Mutating a nanobody against an actinomycete plasmid stabilization protein

The starting design is a 113-residue nanobody that sits against strands and loops of a plasmid stabilization protein from Actinomycetes, using all three CDRs and some framework. The structures are computed, and so is every verdict on whether a mutation strengthens binding, weakens it or leaves it alone.

Target sequence: MSDWTWEYLPDAENVVGGLDPQIKHDVERLAQRLADAAAVKYLGDPPIHESGVSRLLDHAEGRLIVWYQEHRRLTTVLIIRVQHWPESDAP

Starting nanobody: EVQLVESGGGVVQPGGSLRLSCVASRIDFSILYMAWYRQTPGNQRDWLATISNKGRTSYADSVKGRFTVSRDNAKNTVYLQMNSLRPEDTALYYCRDDIFDYWGQGTLVTVSS

Predicted structure:
Amino acid sequence: MSDWTWEYLPDAENVVGGLDPQIKHDVERLAQRLADAAAVKYLGDPPIHESGVSRLLDHAEGRLIVWYQEHRRLTTVLIIRVQHWPESDAP
Amino acid sequence: EVQLVESGGGVVQPGGSLRLSCVASRIDFSILYMAWYRQTPGNQRDWLATISNKGRTSYADSVKGRFTVSRDNAKNTVYLQMNSLRPEDTALYYCRDDIFDYWGQGTLVTVSS
Repeated sequence: MSDWTWEYLPDAENVVGGLDPQIKHDVERLAQRLADAAAVKYLGDPPIHESGVSRLLDHAEGRLIVWYQEHRRLTTVLIIRVQHWPESDAP
Repeated sequence: EVQLVESGGGVVQPGGSLRLSCVASRIDFSILYMAWYRQTPGNQRDWLATISNKGRTSYADSVKGRFTVSRDNAKNTVYLQMNSLRPEDTALYYCRDDIFDYWGQGTLVTVSS
């Protein structure tokens, strides 16, 4: 059974360092869901060719877009870029 | 231009050891996931080992326990320590960058009696 995890690439400061703590928490919850989804997607362990790294993927949810890759040889979702549109407080 | 340059190949007896090096230039090595492959004539490249930017590793079953991948980010270098070498390990060995898909030109390892 493959244990899928996720990591920021290159690190948290570069990817989410400018985001409010709540938004960073939301990204990390989403990253975990993407890792869990990858575990299901690759259930049955299909053949891996070359590096086993997916093309750049994106996931949009509410005011958040995350760009990521799935690295099969390390069973890791790589979180590469995050964009967030802040909410307006104006009525 | 980005360059990956392998070195350390040579001729070694069965049961011997070699350490391969791959030096990256003109790229931010600290973000790279690096891998080693090998190739024999008439065959596609075989994956051997991968190392993340933070040092997490994965190995092909054929080399697990005999080969160790490591990295030194200060030297922009990834290594492949090859122990208990066998004649079937004879091949051209390549390093690869899994993030931007650059390949080295290869270094030849020959294991013969």

Numbering runs sequentially along each chain, without an antibody scheme. The binder's Tyr33 lies against target Leu9, His71, Leu74 and Leu78, while its Arg56 makes a salt bridge with target Glu7. Each mutant is built on, and compared with, the best design so far, called the parent sequence.

The first mutant combines Tyr33 to Arg in CDR1 with Arg96 to Glu in CDR3, and the modelled interface deteriorates sharply. Tyr33 packed on that largely hydrophobic patch and hydrogen-bonded to target Glu7, while Arg96 rested on target Ser51. The mutant has no reliable placement. Putting a charge among leucines is a plausible cost, but the charge reversal at 96 could also be responsible.

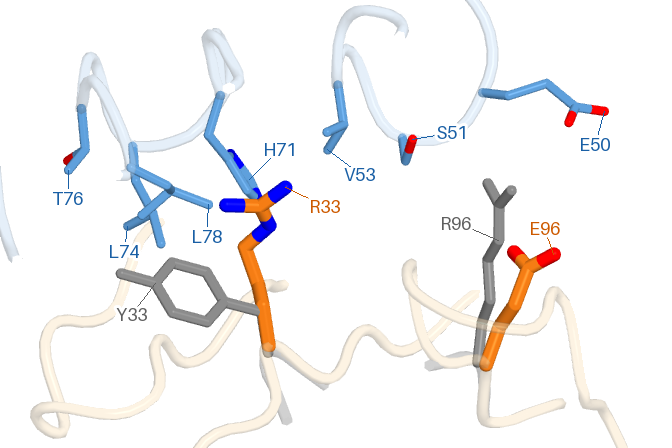
Tyr33 to Arg and Arg96 to Glu overlaid on the parent's pose near target Ser51, His71, Leu74 and Leu78, with old side chains gray, new ones orange and target residues blue. Only one of the repeated predictions is pictured each time, with dashes for its possible hydrogen bonds; the text follows the consensus of the predictions, so the two can differ.

Thr57 to Tyr, in CDR2, leaves the modelled interface essentially unchanged. Both side chains only graze target Leu74, so the ring adds no useful packing. The parent keeps Thr57.

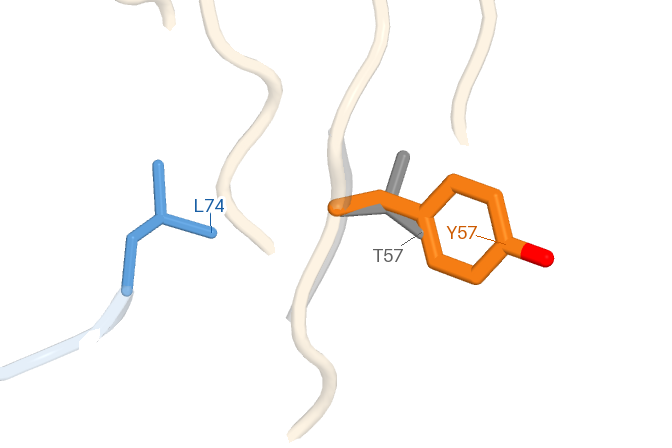
Thr57 to Tyr beside target Leu74.

With Tyr33 to Trp and Ser58 to Ala, in CDR2, the modelled interface improves, and both mutations are carried forward. Trp33 gives up the contacts with target Glu7 and Leu9, keeps His71, Leu74 and Leu78, and adds Thr76. Ala58 still packs on target Leu74 but lacks serine's hydrogen bond to the backbone of target Arg73. The binder's Thr50 also loses its packing on that leucine, and Arg56 its bond to the leucine's backbone. Better nonpolar coverage may outweigh the lost hydrogen bonds, though neither mutation can be credited alone.

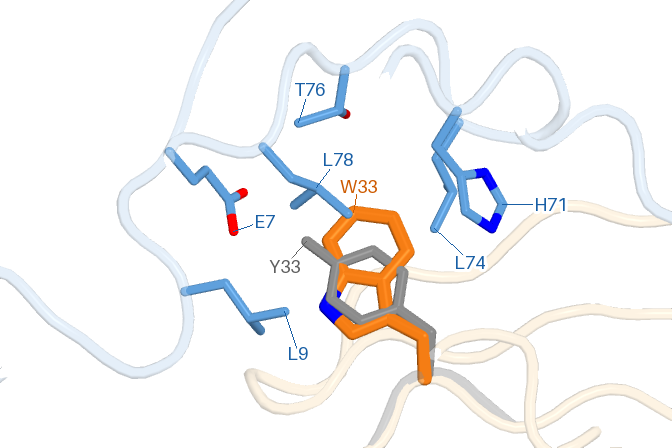
Tyr33 to Trp among target Glu7, Leu9, His71, Leu74, Thr76 and Leu78.

Asp98 to Glu, in CDR3, improves the modelled interface and joins the parent sequence. Either acid packs on target Val53 and hydrogen-bonds to target His71. The gains are in the binder's framework: Gln44 meets target His49, Asp46 packs on target Ile48, and Trp47 forms a backbone-to-backbone hydrogen bond with that isoleucine. The extra methylene may let the binder settle closer to this loop.

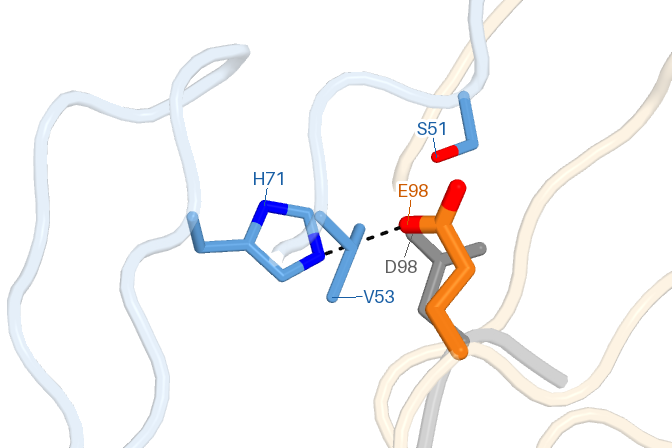
Asp98 to Glu near target Ser51, Val53 and His71.

Next door, Ile99 to Thr makes the modelled interface deteriorate. Isoleucine packed on target Leu9 and hydrogen-bonded through its backbone to target Gln69, whereas threonine only brushes both. A smaller, more polar side chain probably covers the leucine less well. Ile99 stays.

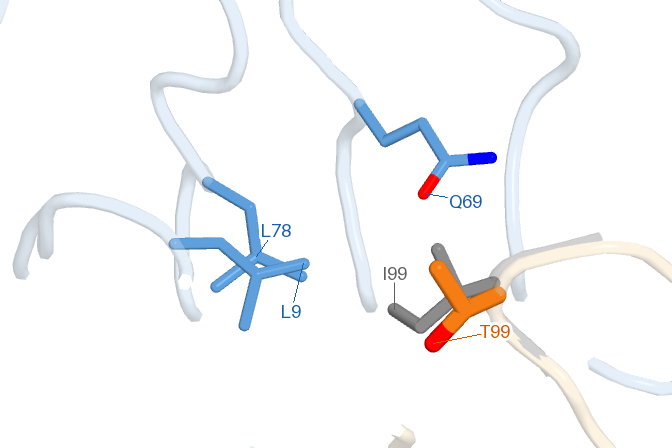
Ile99 to Thr with target Leu9, Gln69 and Leu78.

After Lys54 to Ser in CDR2, the modelled interface holds about level. In this parent the lysine only skims target Glu7 and Pro10, and serine makes no lasting contact, so there was apparently little to lose. The mutation is not kept.

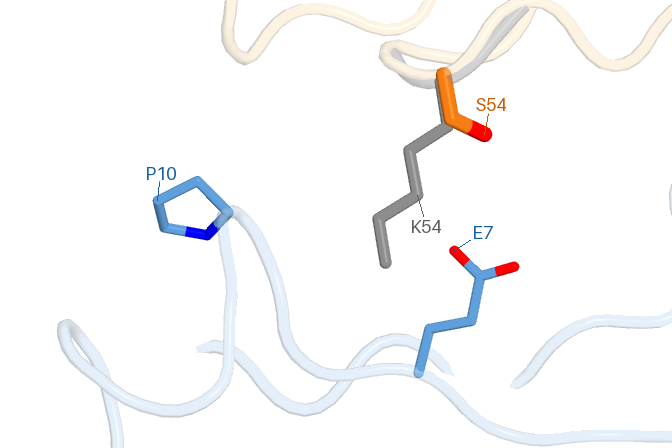
Lys54 to Ser near target Glu7 and Pro10.

Pairing Ser52 to Glu in CDR2 with Glu98 to Gln causes the modelled interface to deteriorate severely. Ser52 sat lightly against target Leu74, and Glu98 engaged target Val53 and His71. The mutant cannot be positioned with confidence. Crowding at 52 or the loss of charge at 98 could be behind this, and the pair does not separate them.

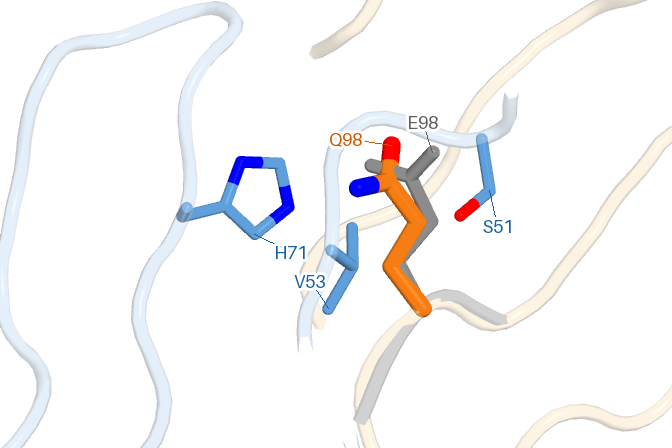
Glu98 to Gln overlaid on the parent's pose, with target Ser51, Val53 and His71.

Changing Asn53 to Lys in CDR2, the mutant has a modelled interface that deteriorates. Asparagine packed on target Leu9, while lysine hydrogen-bonds to the backbone of target Tyr8 and Pro10. The binder's Trp33 and Lys54 also gain packing on target Glu7, and its Thr50 on target Leu74. These additions do not explain the decline, although leaving the leucine may matter. Asn53 is retained.

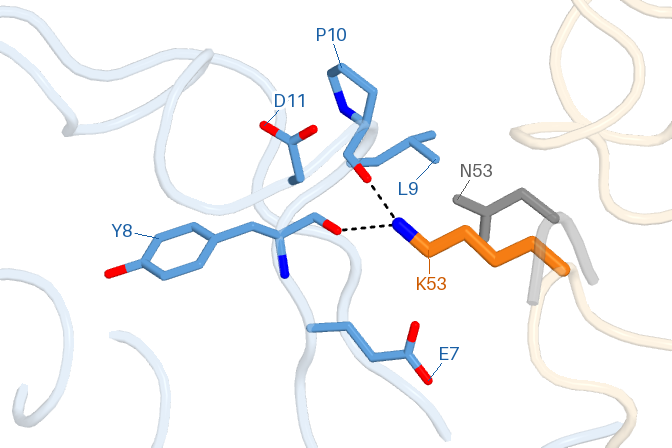
Asn53 to Lys beside target Glu7, Tyr8, Leu9, Pro10 and Asp11.

The modelled interface improves with Asp101 to Gly in CDR3, which enters the parent sequence. Neither residue has a lasting contact with the target, and the only gain is the binder's Tyr37 packing on target Ser51. The effect is presumably indirect, perhaps through a more flexible loop or the removal of a charge.

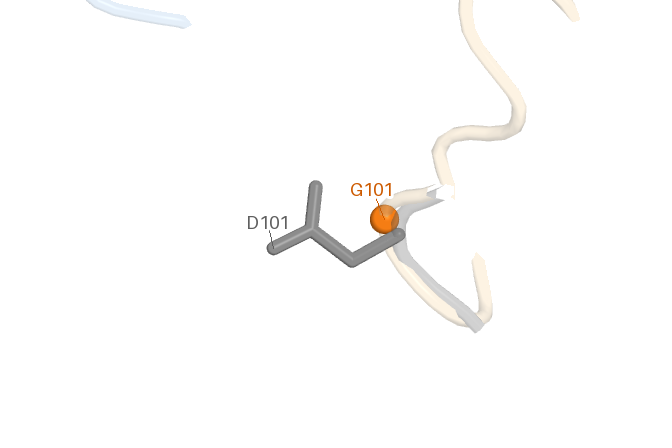
Asp101 to Gly, with no target residue close enough to be drawn.

Thr57 to Ile makes no appreciable difference to the modelled interface. Like threonine and tyrosine, isoleucine just skirts target Leu74, although the binder's Asn53 loses its packing on target Leu9. Position 57 looks tolerant, and the threonine stays.

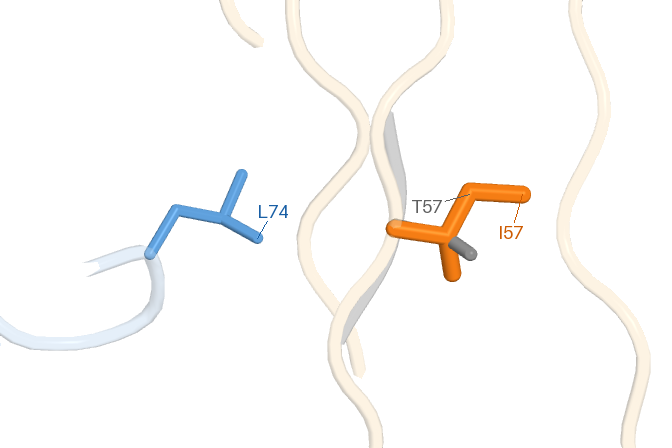
Thr57 to Ile beside target Leu74.

When Thr50 to Asn in CDR2 is combined with Glu98 to Thr, the modelled interface deteriorates badly. Thr50 lay at the edge of target Arg73 and Leu74. Glu98 packed on target Val53, though in this parent it no longer bonds to target His71. No dependable binding mode emerges. Threonine may be too short at 98, or the amide may fit poorly at 50.

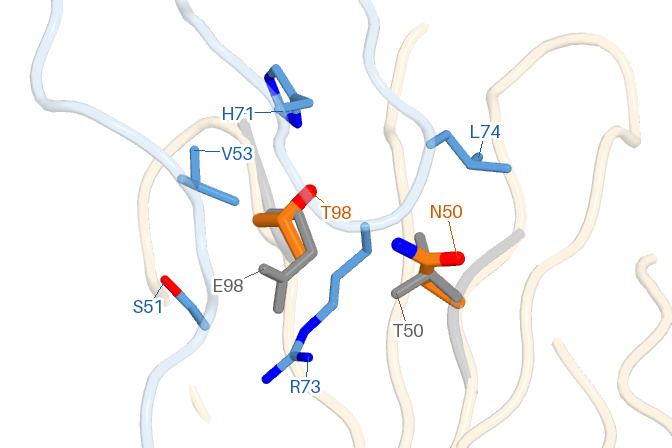
Thr50 to Asn and Glu98 to Thr overlaid on the parent's pose, with target Ser51, Val53, His71, Arg73 and Leu74.

Arg56 to Ser plus Ala58 to Phe, both in CDR2, makes the modelled interface deteriorate drastically. Arg56 supplied the salt bridge to target Glu7, a hydrogen bond to target Thr76 and packing on target Leu74, which Ala58 also touched. The mutant finds no convincing position. Serine has neither arginine's reach nor its charge, and phenylalanine may crowd the leucine, so either could contribute.

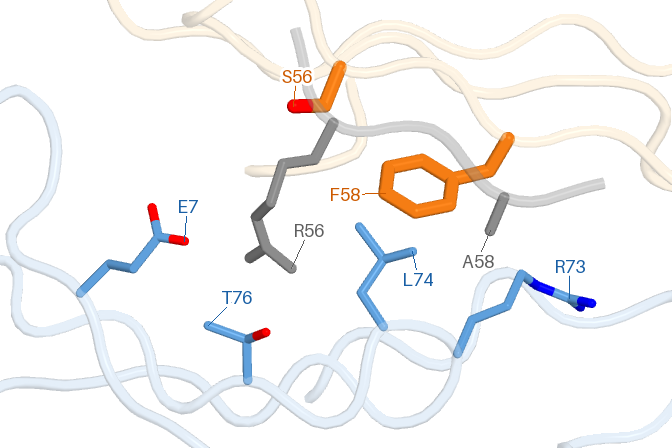
Arg56 to Ser and Ala58 to Phe overlaid on the parent's pose, with target Glu7, Arg73, Leu74 and Thr76.

For Trp33 to Asn with Ala58 to Ile, the modelled interface deteriorates steeply. Where tryptophan covered target His71, Leu74, Thr76 and Leu78, asparagine only grazes Leu9, His71 and Leu78. Residue 58 shifts from target Leu74 to Arg73. The salt bridge to target Glu7 passes from the binder's Arg56 to Lys54, and its Tyr37 leaves target Ser51. New hydrogen bonds from binder Asn53 and Lys54 to the target backbone do not compensate. Losing the ring seems a likely cause, but added bulk at 58 may share the blame.

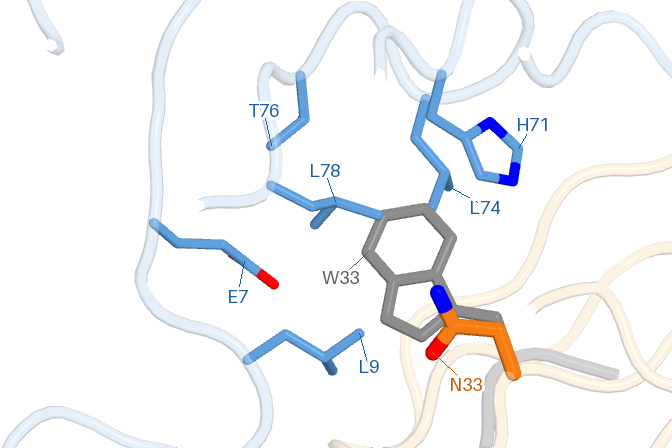
Trp33 to Asn among target Glu7, Leu9, His71, Leu74, Thr76 and Leu78.

Ser52 to Val makes the modelled interface deteriorate greatly. Both residues have only a glancing contact with target Leu74, but the binder's Asp46 and Trp47 lose their packing and backbone bond, respectively, with target Ile48. Binder Asn53 swaps target Leu9 for a bond to the Pro10 backbone, and binder Thr50 gains packing on target Leu74. The branched side chain may distort CDR2 and shift the whole binder.

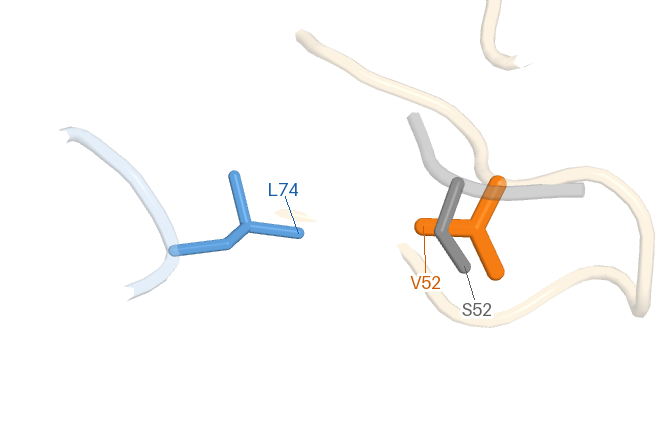
Ser52 to Val beside target Leu74.

With Thr50 to Asp, the modelled interface deteriorates by a wide margin. Threonine lightly touched target Arg73 and Leu74, whereas aspartate packs on target His71 and makes no salt bridge to the arginine. Binder Arg56 regains its bond to the backbone of target Leu74, while binder Asn53 leaves target Leu9. Partly burying a more polar group may be costly here, which would also fit the earlier asparagine mutant.

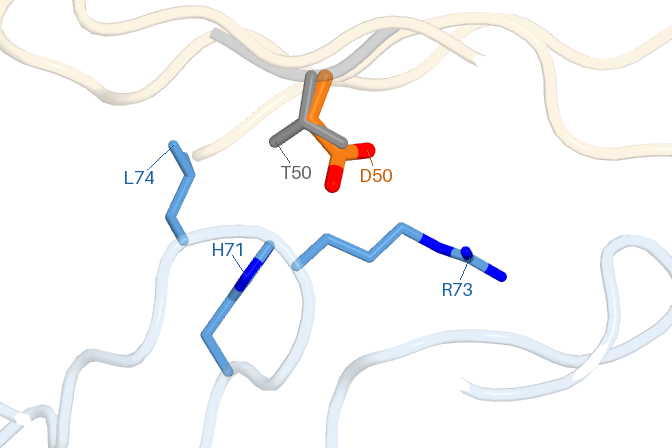
Thr50 to Asp near target His71, Arg73 and Leu74.

Ser52 to Phe leaves a modelled interface that deteriorates heavily. Serine's faint contact with target Leu74 gives way to a complex with no trustworthy arrangement. Together with the valine mutant, and consistent with the glutamate one, this suggests little room at 52.

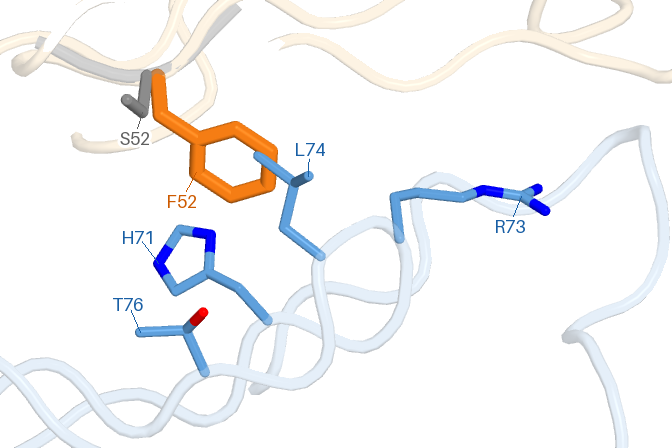
Ser52 to Phe overlaid on the parent's pose, with target His71, Arg73, Leu74 and Thr76.

The best design overall carries Tyr33 to Trp, Ser58 to Ala, Asp98 to Glu and Asp101 to Gly. Its modelled interface is confidently predicted and greatly improved over the start.

Final nanobody: EVQLVESGGGVVQPGGSLRLSCVASRIDFSILWMAWYRQTPGNQRDWLATISNKGRTAYADSVKGRFTVSRDNAKNTVYLQMNSLRPEDTALYYCRDEIFGYWGQGTLVTVSS

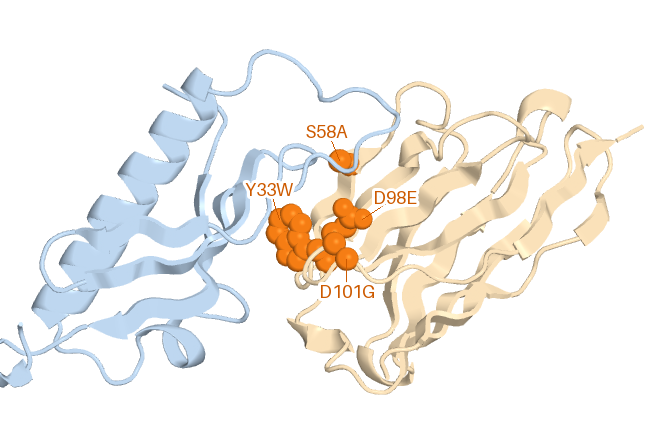
The whole final complex, with the target pale blue, the binder pale orange and side chains that differ from the start as orange spheres.

For this target, the predictions favor a large aromatic at binder position 33 over target His71, Leu74, Thr76 and Leu78, with small Ala58 beside that same Leu74 and Arg56 reaching target Glu7, although these positions were only changed in paired mutations. They favor Ile99 and Asn53 against target Leu9, glutamate at 98 against target Val53, and glycine at 101. Binder Ile31 covers target Pro10, and framework residues 37, 44, 46 and 47 extend the interface along the target loop from Ile48 to Ser51. Binder positions 54 and 57 appear forgiving. The changes to avoid are anything bulkier than serine at 52, aspartate at 50, lysine at 53, threonine at 99 and, probably, trading the ring at 33 for a polar or charged side chain.